The target is L-rhamnose mutarotase from Pseudomonadota, an enzyme that interconverts the two anomers of the sugar L-rhamnose. The site addressed by this 85-residue minibinder is mostly helical, with aromatic and aliphatic side chains set among lysines and other polar residues.

Target sequence: MSTKRYAMAVKLKDEKRDFYLKNHQNVWPEVLSELKKIKIKNYSIYLKEDFMFGYLEYDGDNFDHDMGEMQKIPIVDKWTKLMVDCFNPFPKNEDNNSWVMMDEIFYME

Starting binder sequence: SDAGLTPDERRRKRLADELFALTVKAATAGSEEARRRYVEQGIEVMERHPDLNDRDFVVNFVEYVLHLGDPEHVRRAVEAELAMQ

This is the structural model for those sequences.
């Protein structure tokens, strides 16, 4: 079982910037707990202008399954809906208002 | 930033910031008594300021009150939210 790395990108609505940033300085404790339960670690989010980049590491067995099950938890669903409302999709992904997964093009231990 | 905001916009922003701070305090309270006090303070902010026009912070607080599930707090918070302009 090896650590998997995930990077993702999305744009942030200008009018939601303050709300998004404040919530990420004070993430609901229940959401943090659920992320830890599914073995997510080293999760960081970066912002430049309206571009956001996320990076996380995952020590579990099935990322898509674990994320899907976590999203069914009511407090996580509430949190996710509030945060996703802050996103602008990239032009070619207008029907997907979510993080866009990125390809890893370089890695060094 | 506050740059270019009218006095009313600045006041509403400060109230939204206060509501957010109370949400955080309720979420991290060390006792049920403290948590109830912070929730009640947030509800009072909403009740006193129906012109609080920041739906993001209002919905953020109300959703957390719903999560906590106290029937009296839920009723008051929802009523205050519905009364907002």
């Amino acid at each position: 079982m090896s650590t998997k790395r995930y990077a993702m990108a999305v744009k942030l609505k200008d009018e939601k910037r303050d709300f998004y940033l404040k919530n990420h300085q004070n993430v609901w404790p229940e959401v943090l707990s659920e992320l830890k339960k599914i073995k997510i670690k080293n999760y960081s989010i970066y912002l430049k202008e309206d571009f956001m980049f996320g990076y996380l590491e995952y020590d579990g067995d099935n990322f898509d399954h674990d994320m899907g099950e976590m999203q069914k938890i009511p407090i996580v669903d509430k949190w996710t809906k509030l945060m996703v409302d802050c996103f602008n999709p990239f032009p070619k992904n207008e029907d997907n208002n979510s993080w866009v997964m990125m390809d890893e093009i370089f890695y060094m231990e | 930033s506050d740059a270019g905001l009218t006095p009313d916009e600045r006041r509403r922003k400060r109230l939204a910031d206060e509501l957010f701070a109370l949400t955080v305090k309720a979420a991290t309270a060390g006792s049920e008594e403290a948590r109830r006090r912070y929730v009640e303070q947030g509800i009072e902010v909403m009740e006193r300021h129906p012109d609080l026009n920041d739906r993001d912070f209002v919905v953020n607080f109300v959703e957390y009150v719903l999560h906590l599930g106290d029937p009296e707090h839920v009723r008051r918070a929802v009523e205050a939210e519905l009364a907002m302009q």

Every structure and binding effect described here comes from computation, not from measurement.

The binder meets the site with two helices. On helix 1, F20, V24 and A27 lie along the target's K22, N23, N26 and P29, while D17 forms a salt bridge with K22. On helix 3, D56, F57 and N60 gather around the target's F19, E63 pairs with its K78, and Y64 and H67 cover the patch around its E30 and I75. Each step makes one or more replacements in the binder and compares the variant with the incumbent, the best design so far.

## Step 1: F57->W

If F57->W goes ahead, the incumbent is predicted to remain the better binder. The binder's F57 rests against the target's F19 and K22, whereas the tryptophan variant cannot be placed reliably. The larger double ring may not fit the space, and F57 stays.

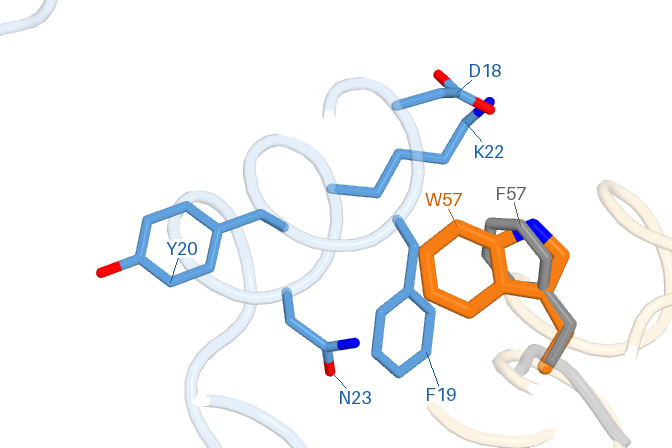
F57->W laid onto the incumbent's pose, with the old side chain gray, the new one orange, and target residues including F19 and K22 blue. In every panel, a dashed line is a polar contact in that particular model; the text goes by what most predictions agree on, which may be fewer bonds.

## Step 2: V24->Q

With V24->Q applied, predicted binding is reduced. Valine makes a compact contact with the target's N26. Glutamine could in principle hydrogen bond to an asparagine, but no dependable structure emerges to support that, and a flexible chain may be costlier to hold still. V24 is kept.

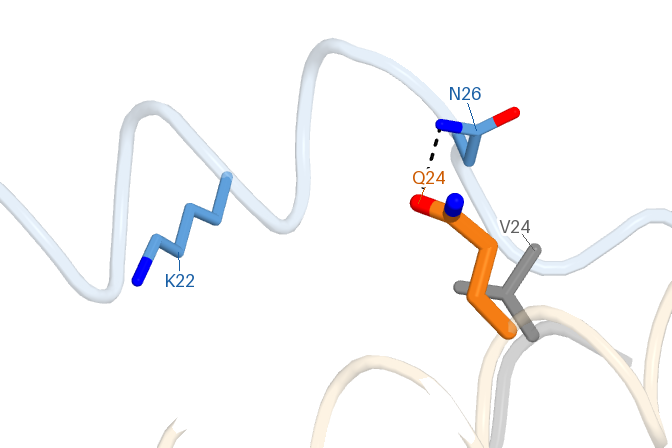
V24->Q beside the target's K22 and N26.

## Step 3: E63->D

It seems from the modelling that E63->D is unfavorable to binding. E63 forms a salt bridge with the target's K78, and the variant's contacts are uncertain. Aspartate keeps the charge but is one methylene shorter, so it may reach the lysine less well. The incumbent stands.

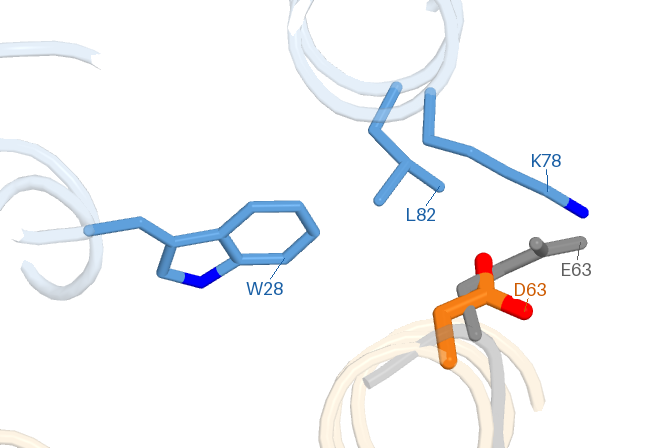
E63->D with the target's W28, K78 and L82.

## Step 4: F57->M

The incumbent is expected to bind better than a variant carrying F57->M. Methionine is hydrophobic too, but the model finds no trustworthy arrangement to replace phenylalanine's contacts with the target's F19 and K22. Together with step 1, this suggests that ring shape and size matter here. F57 remains.

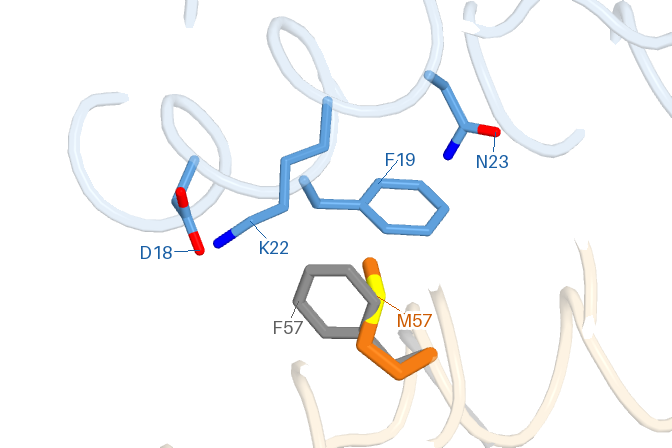
F57->M overlaid on the incumbent's pose, near the target's F19 and K22.

## Step 5: F20->Q and N60->M

With F20->Q and N60->M applied together, computed binding is reduced, and neither is kept. In the incumbent, F20 lies across the target's K22, N23 and N26, and N60 touches its F19. The variant's placement is unresolved. Losing a broad ring or a small polar group could each matter, and a double replacement cannot tell us which.

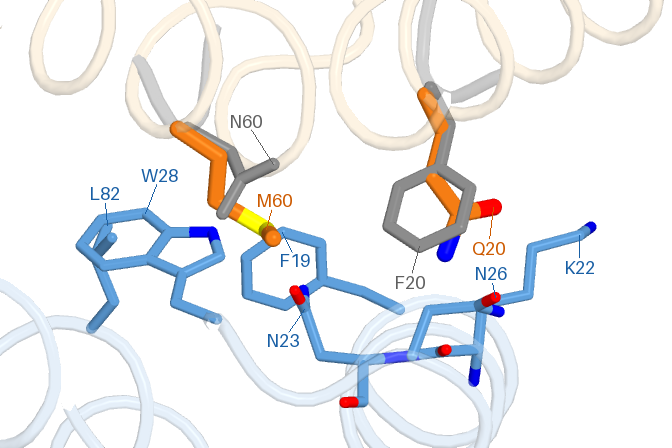
F20->Q and N60->M superimposed on the incumbent's pose, among target residues including F19, K22, N26 and W28.

## Step 6: N60->V

Placed in the incumbent, N60->V appears unfavorable to predicted binding. Asparagine sits against the target's F19, while the valine variant has no dependable bound structure. Valine cannot hydrogen bond through its side chain and branches close to the helix backbone, either of which might suit this spot poorly. N60 stays.

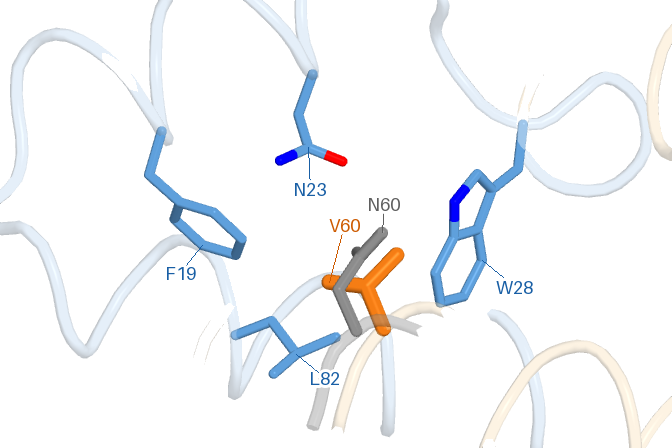
N60->V facing the target's F19, N23, W28 and L82.

## Step 7: A27->W

If A27->W is made, the incumbent is predicted to keep its advantage. The alanine's methyl group touches the target's P29, which suggests a close approach with little room for tryptophan. Crowding is only an inference, since the variant's position is uncertain. The starting design is still the incumbent.

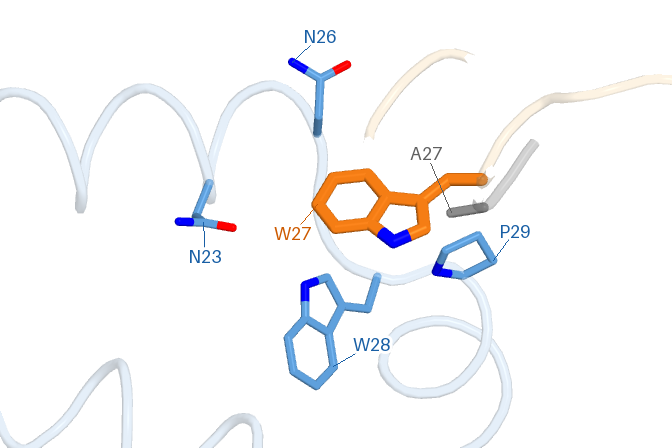
A27->W near the target's N26, W28 and P29.

## Step 8: F57->Y and E63->F

With F57->Y and E63->F applied, predicted binding is greatly enhanced, and both are carried forward. Y57 keeps the contact with the target's F19, though in this model not the one with K22. F63 gives up the salt bridge and instead lies against the target's K78 and L82. Elsewhere, the binder's N60 now reaches L82 and its L66 reaches K78. Two close pairings of like charges also disappear: binder K13 with target K22, and binder D17 with target D18.

A lysine has a long hydrocarbon stem beneath its charged tip, so K78 and L82 plausibly offer a ring one shared nonpolar surface. This step alone cannot divide the credit between the two replacements.

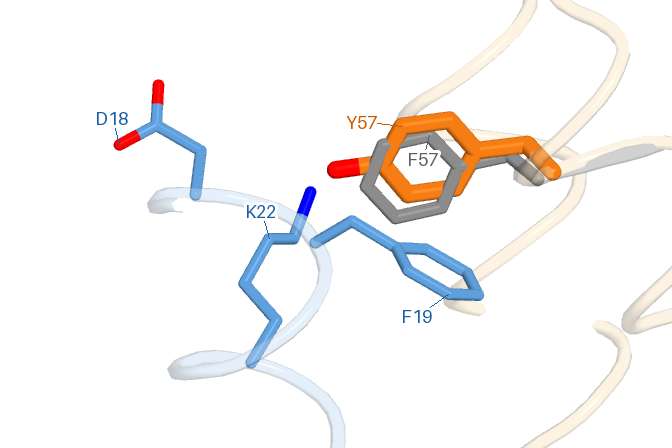
F57->Y with the target's D18, F19 and K22.

## Step 9: N60->I

It seems that N60->I is strongly unfavorable to modelled binding. N60 now touches both F19 and L82 of the target, yet the isoleucine variant yields no credible complex. As with valine, a nonpolar side chain branched near the backbone appears to be a poor match, even among hydrophobic neighbors. The incumbent is unchanged.

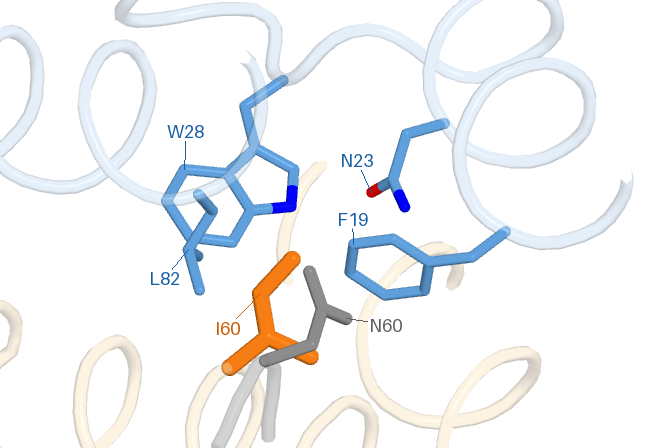
N60->I amid the target's F19, N23, W28 and L82.

## Step 10: N60->H

If N60->H goes ahead, the incumbent is predicted to be outperformed, so this variant takes its place. Histidine retains asparagine's contacts with the target's F19 and L82, adds packing against W28, and hydrogen bonds to both N23 and W28. Its flat ring offers a packing surface and two polar nitrogens at once. That combination probably suits this partly polar pocket, and it is one that valine, isoleucine and methionine all lack.

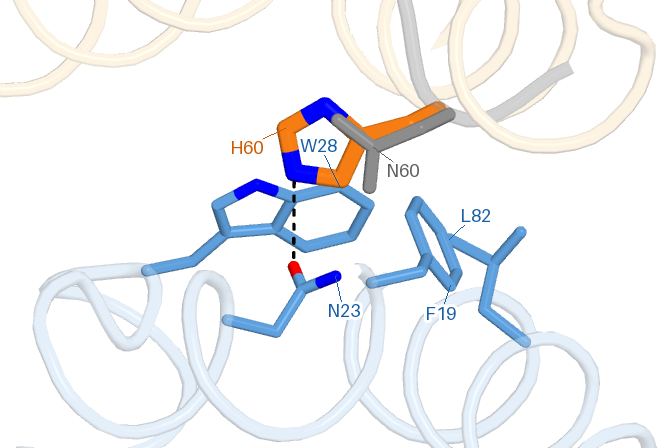
N60->H and the surrounding target residues F19, N23, W28 and L82.

## Step 11: F63->E

With F63->E applied, binding is expected to fall sharply. Glutamate restores the salt bridge to the target's K78 and still lies against it, but loses L82, and the binder's L66 also loses its contact with K78. This reversal isolates position 63: with Y57 and H60 present, nonpolar coverage of K78 and L82 seems worth much more than the charge pair. Exposed salt bridges often contribute little because water competes for both partners. F63 is retained.

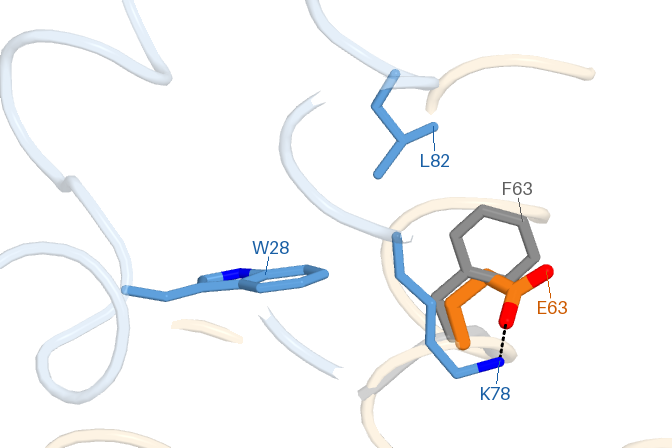
F63->E alongside the target's W28, K78 and L82.

## Step 12: L66->E

In the incumbent, L66->E appears favorable to computed binding, and it is carried forward. Leucine rests on the target's K78, whereas glutamate only grazes it, so the contacts do not explain the gain. A negative charge near this lysine-rich stretch might help through longer-range attraction.

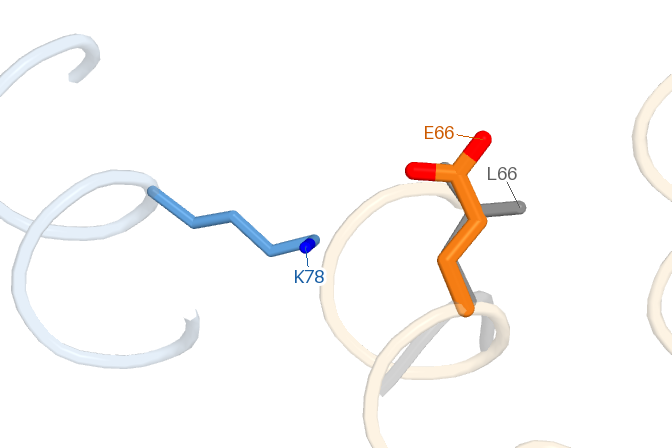
L66->E next to the target's K78.

## Step 13: F20->S

If F20->S is made, the incumbent is predicted to be by far the better binder. F20 spans the target's K22, N23 and N26, and the serine variant has no well-defined binding position. Serine is probably too small to cover that surface, a reminder that polar target residues can still provide a platform for a ring. F20 stays.

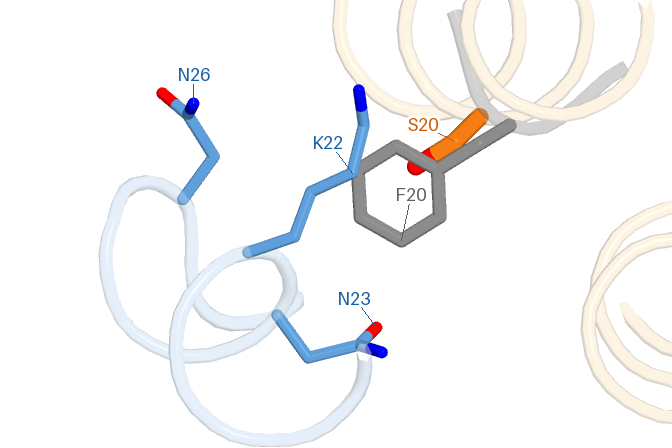
F20->S opposite the target's K22, N23 and N26.

## Step 14: Y64->I

With Y64->I applied, modelled binding is greatly reduced. Tyrosine does two jobs, packing against the target's W28, E30 and I75 and hydrogen bonding to E30. Isoleucine has neither the ring nor the hydroxyl, and without a reliable structure for the variant, the two losses cannot be weighed separately. Y64 is kept.

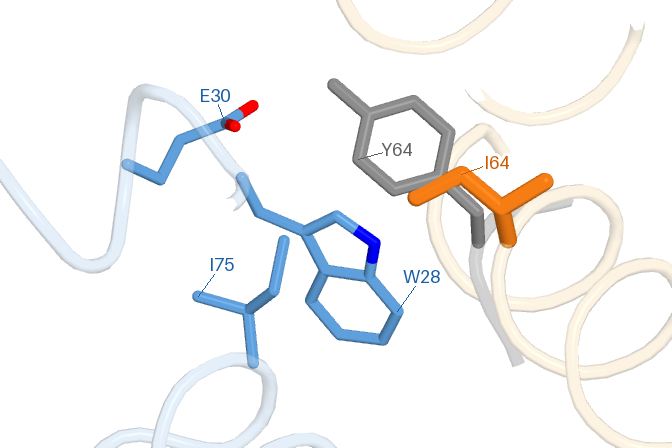
Y64->I with the target's W28, E30 and I75.

## Step 15: F20->H

The prediction is that F20->H is highly unfavorable to binding. Phenylalanine's contacts with the target's K22, N23 and N26 give way to a complex too uncertain to interpret. Histidine is aromatic but smaller and more polar, so, taken with serine, it suggests a need for a large nonpolar face. What suits position 60 does not transfer here, and F20 remains.

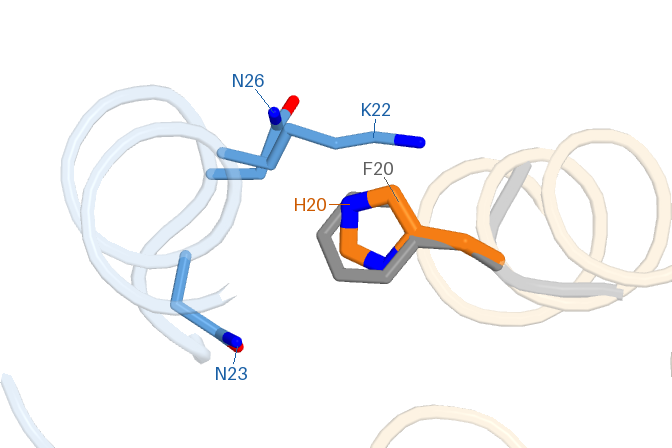
F20->H set onto the incumbent's pose, by the target's K22, N23 and N26.

## Step 16: H60->Q

If H60->Q goes ahead, the incumbent is expected to remain the better binder. Like histidine, glutamine touches the target's F19, W28 and L82 and hydrogen bonds to N23. However, the hydrogen bond to W28 is lost, as is a contact between the binder's V59 and the target's L82. These losses plausibly account for the decline, and H60 is retained.

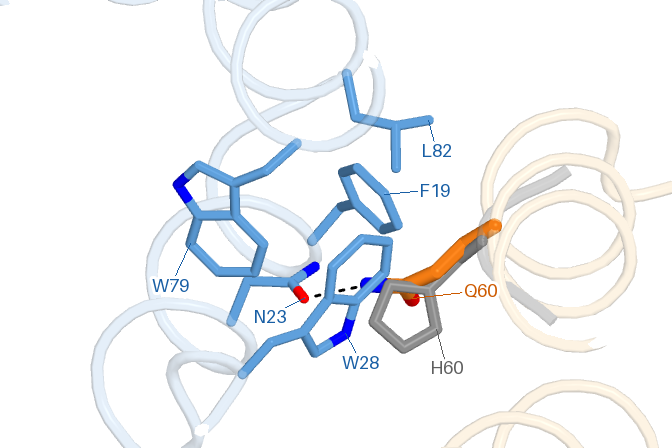
H60->Q among the target's F19, N23, W28, W79 and L82.

The best design overall is the incumbent from step 12, which carries F57->Y, N60->H, E63->F and L66->E. It is predicted to bind far better than the starting design, and its interface is modelled with confidence.

Final binder sequence: SDAGLTPDERRRKRLADELFALTVKAATAGSEEARRRYVEQGIEVMERHPDLNDRDYVVHFVFYVEHLGDPEHVRRAVEAELAMQ

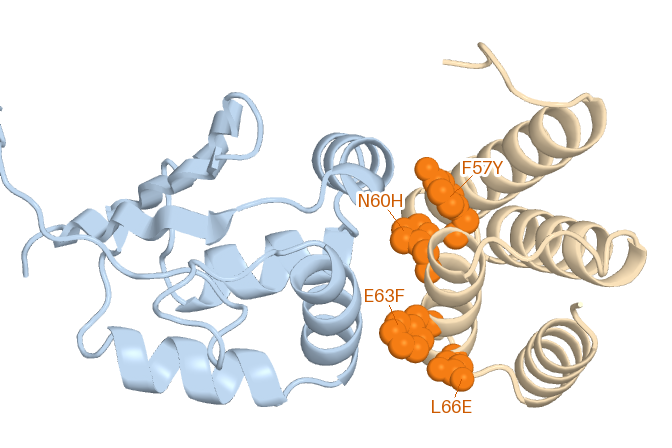
The whole final complex, with the target pale blue, the binder pale orange, and the side chains that differ from the start as orange spheres.

Against this target, the predictions favor an interface carried by rings at binder positions 20, 60, 63 and 64. Phenylalanine is preferred at 20, across the target's K22, N23 and N26, and at 63, against its K78 and L82. The other two combine packing with hydrogen bonds: histidine at 60 bonds to the target's N23 and W28, and tyrosine at 64 bonds to its E30. Around them, the models favor a six-membered aromatic ring at 57, though tyrosine is never compared with phenylalanine on its own, compact residues at 24 and 27, and glutamate over leucine at 66.

The predictions argue against small or polar side chains at 20, valine or isoleucine at 60, an acid at 63 and isoleucine at 64. They also disfavor glutamine at 24, tryptophan at 27, and tryptophan or methionine at 57.